Computed effects of substitutions in an antibody Fv against UPF0235 protein A3840_02065

The target was the UPF0235 protein A3840_02065 from Alphaproteobacteria.

Target sequence: MQASGLILHVRVTPNAGRDAIMGVESRDDGTSVLRVRVAAVPDKGKANAALMALLARALDVPKSSLSLVSGETGRIKALAVKGDADLLAARARALA

Starting Fv, heavy (VH) then light (VL), each chain numbered sequentially: VH: QVQLQESGPGLVEPSGTLSLTCAVSGGSFSRLDYWTWVRQTPGTGLEWIGEIDYKEDTNYNPSLKSRVTISVDKSKNQFSLKLSSVIAADTAAYYCARIPLIRFAADYWGQGTLVTVSS VL: DIQMTQSPSSLSASVGDRVSITCRASQNIIDELNWYQQKPGKAPKLLINAASTRQSGVPSRVSGSGSGTDFTLTISSLQSEDFATYYCQQNGKNTLTFGQGTKVEIK

Backbone model:
């Protein structure tokens, strides 16, 4: 059975004062990126873990529902979120 | 629309406990919100006291931490402040506020209530 | 502990004037700074988030700028409703700190 869900594109700023979600940025190619700050240091494992915890809270999903698809070492990342795609899309839009 | 309203005694004796309640209407406690107390003393600016989140985890101003308790009553949609061992310097206008995870700034405030510490 | 130094503490101005208020953080806070307006007898009102992002309903004559340690709130053409006290506020790691305030009065 194929899991449903959505792909989120995020721009991550590490070393922030607090974890926060700072709105949506439009890119030249017409795609959208969610801007996110994490307090964790830019060590790739720590910032990625903090990012996934923050998004799980914001989308009201278990952390196990999130996985990093691309951008493991970059500041633009793609995350797969398992679940009801329409519900998740609505929750993601509420973060903008 | 979210609305916040402080209530509680306006006069507290020295060494007593200041106790305030903030009633939240037009919305409920969200996993995305921090519920916050801020005060404004005469002749000084604004001072953050602390916050409580949806999981009832608290974070307090270190200068006040030993005397501060913030709690929530989800069934009444209210959160509260207790400040123990009060002194004259605790005379202030006390505000409750909401600070959401999204953009992390106090976007809704109560009207404020003056509390005087006097014998 | 992050200290916020706000200046001036007060200023007098006329309708139509351009005014600027500065806020300096004791350490680098990137753009984690908010601006509030407070009128007598009222609660503070959020104007600017993240150094430069205007809140809904805030007129375009009110703008914020800066990053790092130095931040400015500018009102490009002062209106009668702009006479108030303005506060900056930083989002510290575990604490929030406000500046001392700047009172903008009628000349």
């Amino acid at each position: 059975m194929q899991a449903s869900g959505l792909i989120l594109h995020v721009r991550v700023t590490p070393n922030a004062g607090r974890d926060a979600i700072m709105g949506v940025e439009s890119r030249d190619d017409g795609t959208s990126v969610l801007r996110v700050r994490v307090a964790a240091v830019p060590d790739k494992g720590k910032a990625n873990a903090a990012l996934m915890a923050l998004l799980a809270r914001a989308l009201d999903v278990p952390k196990s529902s999130l996985s990093l698809v691309s951008g493991e070492t970059g500041r633009i990342k793609a995350l797969a979120v398992k679940g009801d795609a329409d519900l998740l899309a609505a929750r993601a839009r509420a973060l903008a | 629309q979210v609305q916040l309203q402080e209530s509680g005694p306006g006069l507290v004796e020295p060494s007593g406990t200041l106790s305030l309640t903030c009633a939240v209407s037009g919305g409920s406690f969200s996993r995305l919100d921090y519920w916050t107390w801020v005060r404004q003393t005469p002749g000084t600016g604004l001072e953050w006291i602390g916050e409580i989140d949806y999981k009832e985890d608290t974070n307090y101003n270190p200068s006040l931490k030993s005397r501060v308790t913030i709690s929530v009553d989800k069934s009444k949609n209210q959160f509260s402040l207790k400040l123990s061992s009060v002194i004259a310097a605790d005379t202030a206008a006390y505000y409750c506020a909401r600070i959401p995870l999204i953009r992390f700034a106090a976007d809704y405030w109560g009207q404020g209530t003056l509390v005087t510490v006097s014998s | 502990d992050i200290q916020m130094t706000q200046s001036p503490s007060s200023l007098s101005a006329s309708v139509g004037d351009r005014v600027s208020i500065t806020c300096r953080a004791s350490q680098n806070i990137i753009d984690e700074l908010n601006w509030y307006q407070q009128k007598p007898g009222k609660a503070p009102k959020l104007l600017i988030n993240a150094a430069s992002t205007r809140q809904s309903g805030v007129p375009s004559r009110v703008s914020g700028s800066g990053s790092g340690t130095d931040f400015t709130l500018t009102i490009s053409s002062l209106q009668s409703e702009d006479f108030a006290t303005y506060y900056c506020q930083q989002n510290g790691k575990n604490t929030l700190t406000f500046g001392q305030g700047t009172k903008v009065e009628i000349k």

Both the structures and the outcomes reported here were computed; no binding was measured, and every ranking reflects a predicted interface.

1. The first variant carried one substitution in the starting design, the first parent: heavy E51→A, in CDR-H2. It was predicted to impair binding severely, and the parent was kept. In the parent, E51 formed a salt bridge with the target's R18. The alanine made no steady contact with the target. The likely reason is the loss of a negative charge opposite a positively charged arginine, since alanine's small, neutral side chain cannot replace that attraction.

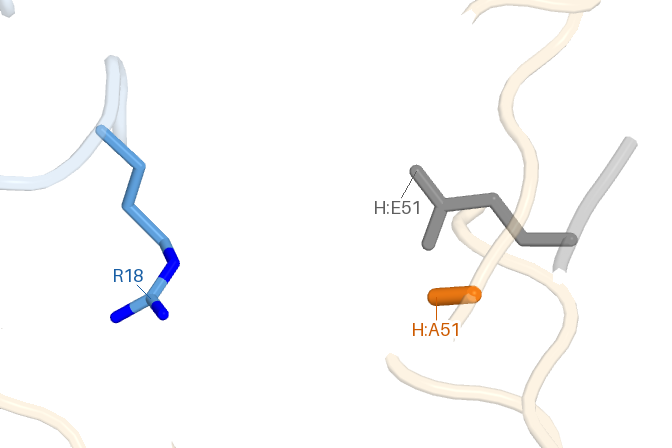
In this and later close-ups the old side chain is gray, the new one orange and the target blue; here, heavy E51→A beside target R18. Throughout, dashed lines are the polar contacts of just the one model drawn; the text follows the consensus of the predictions, so the two can differ.

2. The next variant tested heavy Y34→P, in CDR-H1. The calculation disfavored it strongly, so the parent again stood. Y34 had hydrogen-bonded to the target's R57, whereas P34 had no steady contact. A new backbone-to-backbone hydrogen bond between light G92 and the target's G17 did not offset the change in the ranking. Proline has no polar side-chain group with which to replace the tyrosine's hydrogen bond, which probably accounts for at least part of the loss.

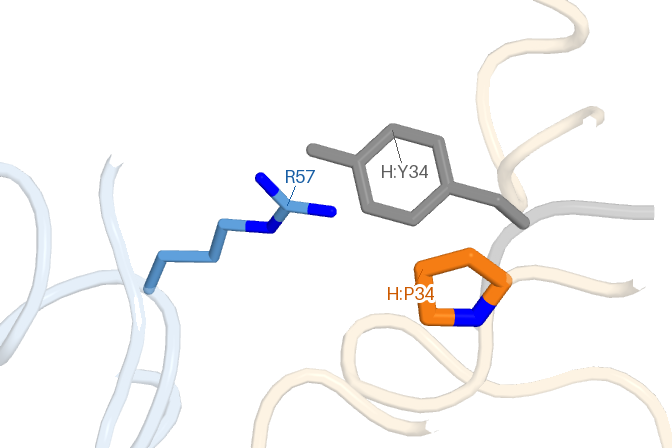
Heavy Y34→P, shown with target R57.

3. Heavy L101→Y, in CDR-H3, was the third substitution. This variant came out ahead in the prediction and became the new parent. The backbone-to-backbone hydrogen bond between residue 101 and the target's I21 was retained. The leucine had packed against L54 and R57; the tyrosine packed against I21, L54 and A58. The binder also shifted on the target. Heavy Y34 now packed against R18 and its side chain bonded to the backbone of D19, while heavy L32 reached R57. In exchange, heavy R31 lost its hydrogen bonds to R57 and its packing on D60. The gain may therefore owe as much to the rearranged neighbors as to the new side chain.

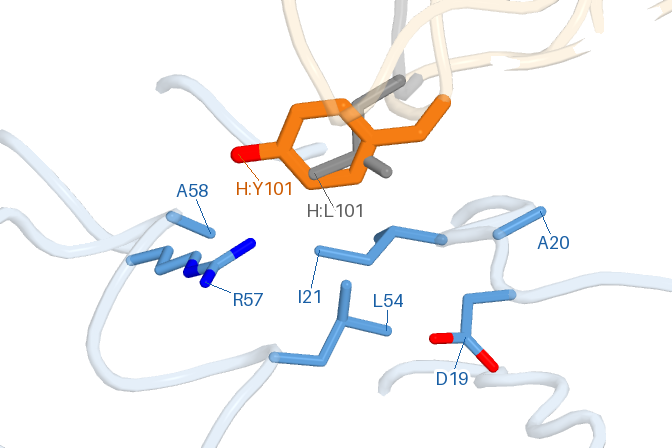
Heavy L101→Y, with target residues D19, A20, I21, L54, R57 and A58.

4. Two substitutions were made together: heavy E51→D in CDR-H2 and light E32→D in CDR-L1. The pair was predicted to improve binding, and both changes were carried forward. Heavy D51 kept the salt bridge with the target's R18 but not the glutamate's packing against it. Light D32 still packed against M22 and paired with R35, though no longer with R37. Nearby, heavy N59 gave up a hydrogen bond to the backbone of G17 and packed on R18 instead. Both substitutions shortened the side chain while preserving its negative charge, which plausibly suits this arginine-rich surface. Their separate contributions cannot be told apart.

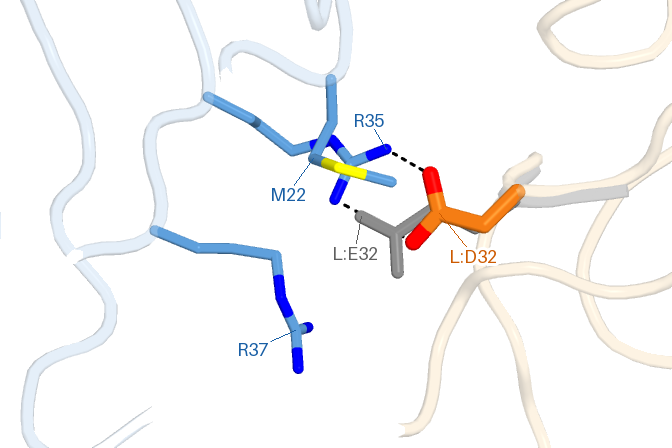
Light E32→D, with target residues M22, R35 and R37.

5. Heavy R103→H, in CDR-H3, followed. It was predicted to leave binding essentially unchanged, and the parent was retained. Both residues kept the backbone-to-backbone hydrogen bond with the target's I21. The arginine side chain had bonded to the backbones of A94 and A96; the histidine bonded to those of L95 and A96 and packed against the same two residues. Histidine is also polar, so it could plausibly substitute one set of hydrogen bonds for another.

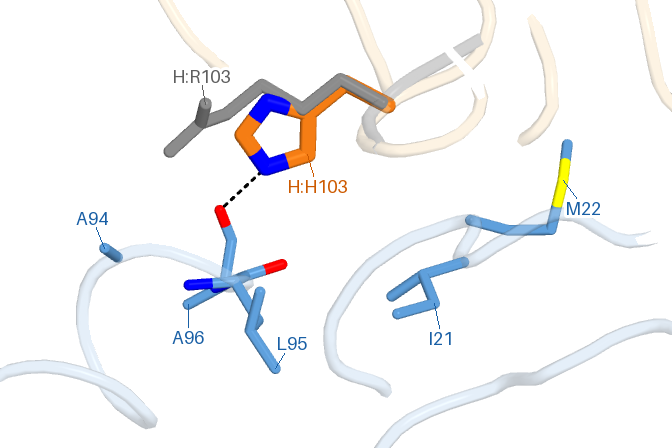
Heavy R103→H, with target residues I21, M22, A94, L95 and A96.

6. Light D32→N, in CDR-L1, removed a charge from the position altered two variants earlier. The calculation rated it about level with the parent, which was kept. D32 had packed on the target's M22 and formed a salt bridge with R35; N32 touched M22 and R37 only lightly. Elsewhere, heavy Y101 exchanged its contacts with I21 and A58 for packing on D19, while heavy L32 gained A58 and heavy Y54 gained R57. These gains may have compensated for the lost charge pair, which did not appear essential in this setting.

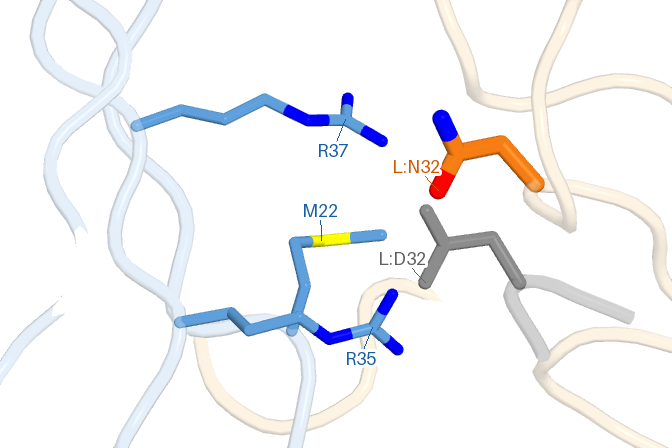
Light D32→N, with target residues M22, R35 and R37.

7. In CDR-L3, light N94→S was examined. No clear change in affinity was expected, and the parent remained in place. The asparagine had bonded to the target's R18 through both its backbone and its side chain, and the serine kept only the backbone bond. At the same time, light D32 gained a salt bridge with R37, and light N91 gained a backbone hydrogen bond to that residue. The surviving backbone bond and these additions offer a reasonable explanation for the even result.

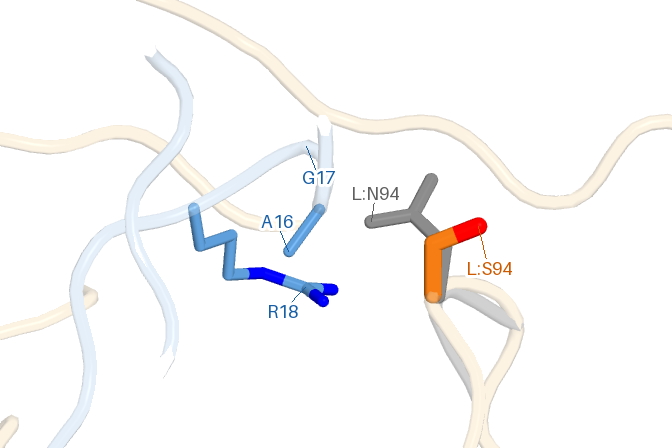
Light N94→S, with target residues A16, G17 and R18.

8. Light L96→T, also in CDR-L3, was next. This variant was expected to reduce affinity, and it was not adopted. Neither the leucine nor the threonine did more than graze the target's R18, so direct contact explains little. The recorded losses lay in the heavy chain: N59 no longer packed on R18, and Y101 lost its side-chain hydrogen bond to the backbone of A58. Replacing a greasy residue with a smaller, more polar one may have disturbed the interface indirectly, but the contacts do not establish this.

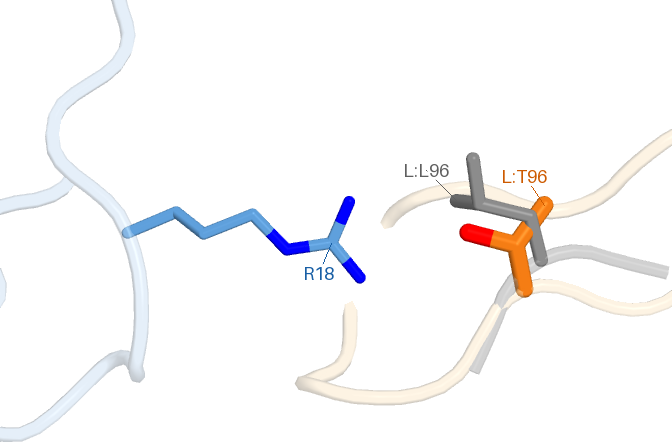
Light L96→T, with target residue R18.

9. Heavy Y101→W returned to the CDR-H3 position changed in the third variant. It fell far behind in the prediction, leaving tyrosine in the parent. Tryptophan retained the backbone-to-backbone bond with the target's I21 and packed on L54 and R57. It lacked the tyrosine's packing on I21 and A58 and its side-chain bond to the backbone of A58. The bulkier side chain may have fitted poorly, although the remaining contacts do not fully explain so large a drop.

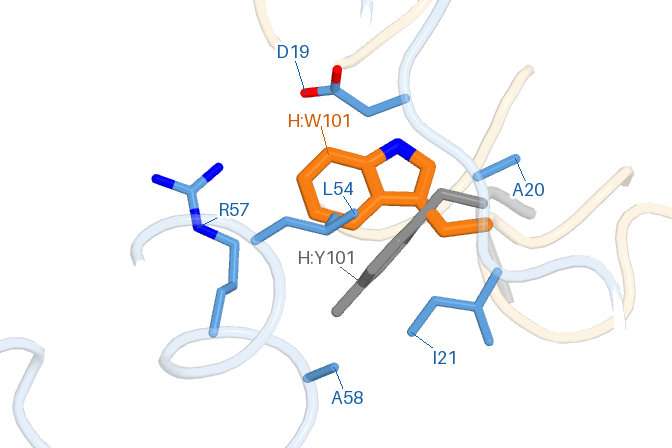
Heavy Y101→W, with target residues D19, A20, I21, L54, R57 and A58.

10. Light A50→R, in CDR-L2, was the tenth substitution. It was favored by the calculation and became part of the parent. The alanine had only brushed the target's M22. The arginine side chain hydrogen-bonded to the backbones of M22 and V24 and packed on G23, despite lying near the like-charged R35. Heavy L32 also gained packing on L54 and A58, while heavy Y101 lost contacts with I21 and A58. A long, polar side chain could plausibly reach backbone groups that alanine could not, outweighing the nearby positive charge.

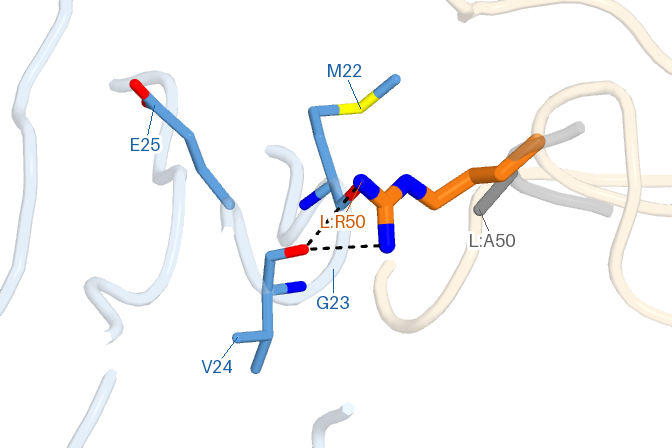
Light A50→R, with target residues M22, G23, V24 and E25.

11. The following variant combined heavy D51→Q in CDR-H2 with light R50→S in CDR-L2. Together they were predicted to diminish binding greatly, and neither was carried forward. In the parent, D51 paired with the target's R18, and R50 bonded to the backbones of M22 and V24. No reliable arrangement was predicted for the variant, so its replacement contacts cannot be described. Glutamine lacks aspartate's charge and serine is much shorter than arginine; either change could have contributed, and the result does not separate them.

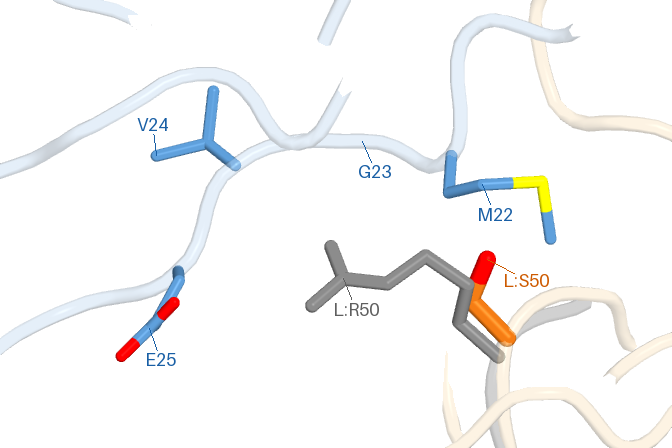
Light R50→S, laid onto the parent's pose, with target residues M22, G23, V24 and E25.

12. Another pair joined heavy L32→M in CDR-H1 with light D32→S in CDR-L1. The prediction placed this variant roughly level with the parent, which was retained. Methionine packed on the target's L54, R57 and A58 just as leucine had, in keeping with the hydrophobic character of both. Light D32 had packed on M22 and paired with R35 and R37; S32 made only a hydrogen bond to R37. The combined result was neutral, but it does not show that each substitution was neutral alone.

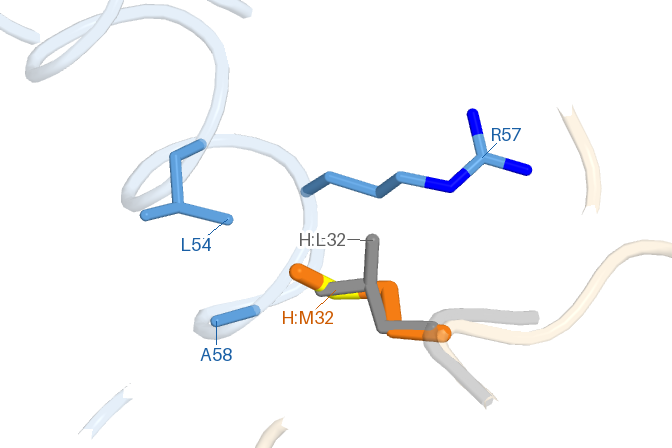
Heavy L32→M, with target residues L54, R57 and A58.

13. Heavy Y34→K brought a second test of this CDR-H1 position. It was predicted to impair binding by a wide margin, so the tyrosine stayed. In the current parent, Y34 packed on the target's R18 and its side chain bonded to the backbone of D19. The variant gave no dependable pose from which to read new contacts. Lysine would place a positive charge where the tyrosine had met an arginine, and the resulting repulsion is a plausible cause.

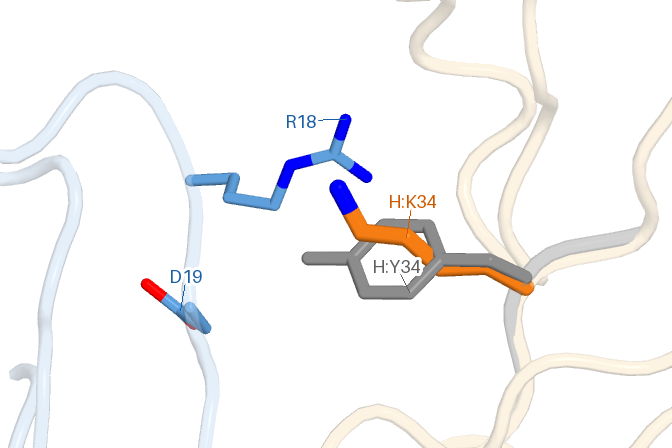
Heavy Y34→K, laid onto the parent's pose, with target residues R18 and D19.

14. Heavy Y101→I, in CDR-H3, was then tried. It neither gained nor lost appreciably in the prediction, and the parent was unchanged. Tyrosine had packed on the target's D19 and L54; isoleucine packed on A20, I21 and L54, and the backbone-to-backbone bond with I21 remained. Heavy R31 and W48 gained contacts with R57 and R18, respectively, while heavy S30, L32 and I102 each lost one. Isoleucine's hydrophobic surface probably compensated for the missing aromatic ring.

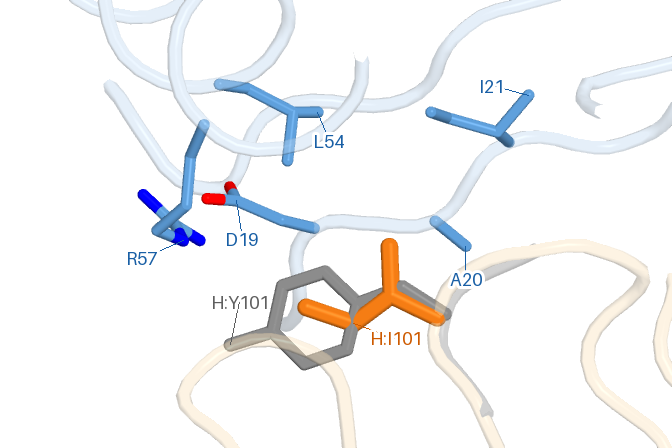
Heavy Y101→I, with target residues D19, A20, I21, L54 and R57.

15. The last variant carried heavy Y101→N at the same position. The calculation disfavored it heavily, and it was not adopted. Asparagine preserved the backbone-to-backbone bond with the target's I21 but lost the side-chain packing on D19 and L54. Heavy R31 gained packing on R57, yet heavy S30 and Y54 lost their contacts with that residue, and heavy L32 lost L54. A small, polar side chain probably could not supply the packing offered by tyrosine or isoleucine.

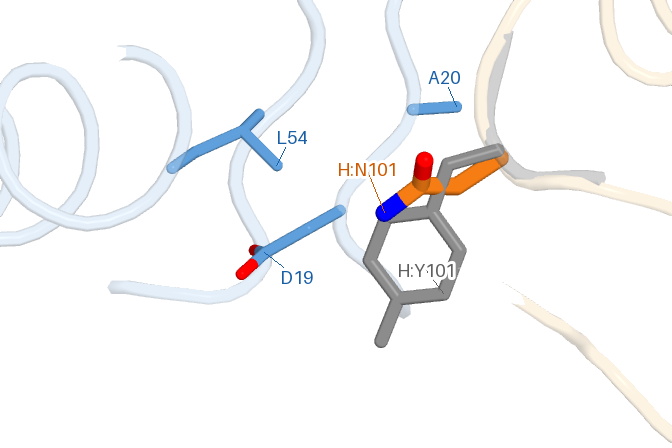
Heavy Y101→N, with target residues D19, A20 and L54.

The best design overall was the parent established by the tenth variant. It carried heavy L101→Y and E51→D with light E32→D and A50→R, and was predicted to bind far better than the starting design.

Final Fv, heavy then light: VH: QVQLQESGPGLVEPSGTLSLTCAVSGGSFSRLDYWTWVRQTPGTGLEWIGDIDYKEDTNYNPSLKSRVTISVDKSKNQFSLKLSSVIAADTAAYYCARIPYIRFAADYWGQGTLVTVSS VL: DIQMTQSPSSLSASVGDRVSITCRASQNIIDDLNWYQQKPGKAPKLLINRASTRQSGVPSRVSGSGSGTDFTLTISSLQSEDFATYYCQQNGKNTLTFGQGTKVEIK

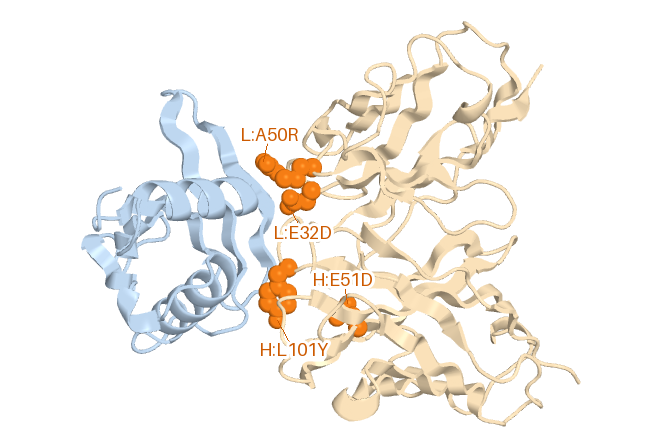
The whole final complex, with the target pale blue, the binder pale orange and the side chains that differ from the start as orange spheres.

The predictions favor a binder that answers this target's arginines with well-placed negative charge and covers its nonpolar patches. At heavy 51, an acidic residue facing R18 is preferred: alanine was strongly disfavored, and glutamine failed only in combination with another change. Heavy 34 appears to need tyrosine, as both proline and lysine fell far behind. Heavy 101 calls for packing as well as its backbone bond to I21. Tyrosine and isoleucine ranked alike, leucine trailed tyrosine in an earlier parent, and tryptophan and asparagine are best avoided.

At light 50, arginine was favored over alanine, apparently by reaching the target's backbone; serine there was tested only alongside a second change. Light 96 favored leucine over threonine, for reasons the contacts leave unclear. Other positions were more forgiving: arginine or histidine at heavy 103, asparagine or serine at light 94, and aspartate or asparagine at light 32. Methionine at heavy 32 and serine at light 32 were tolerated together, though not tested separately.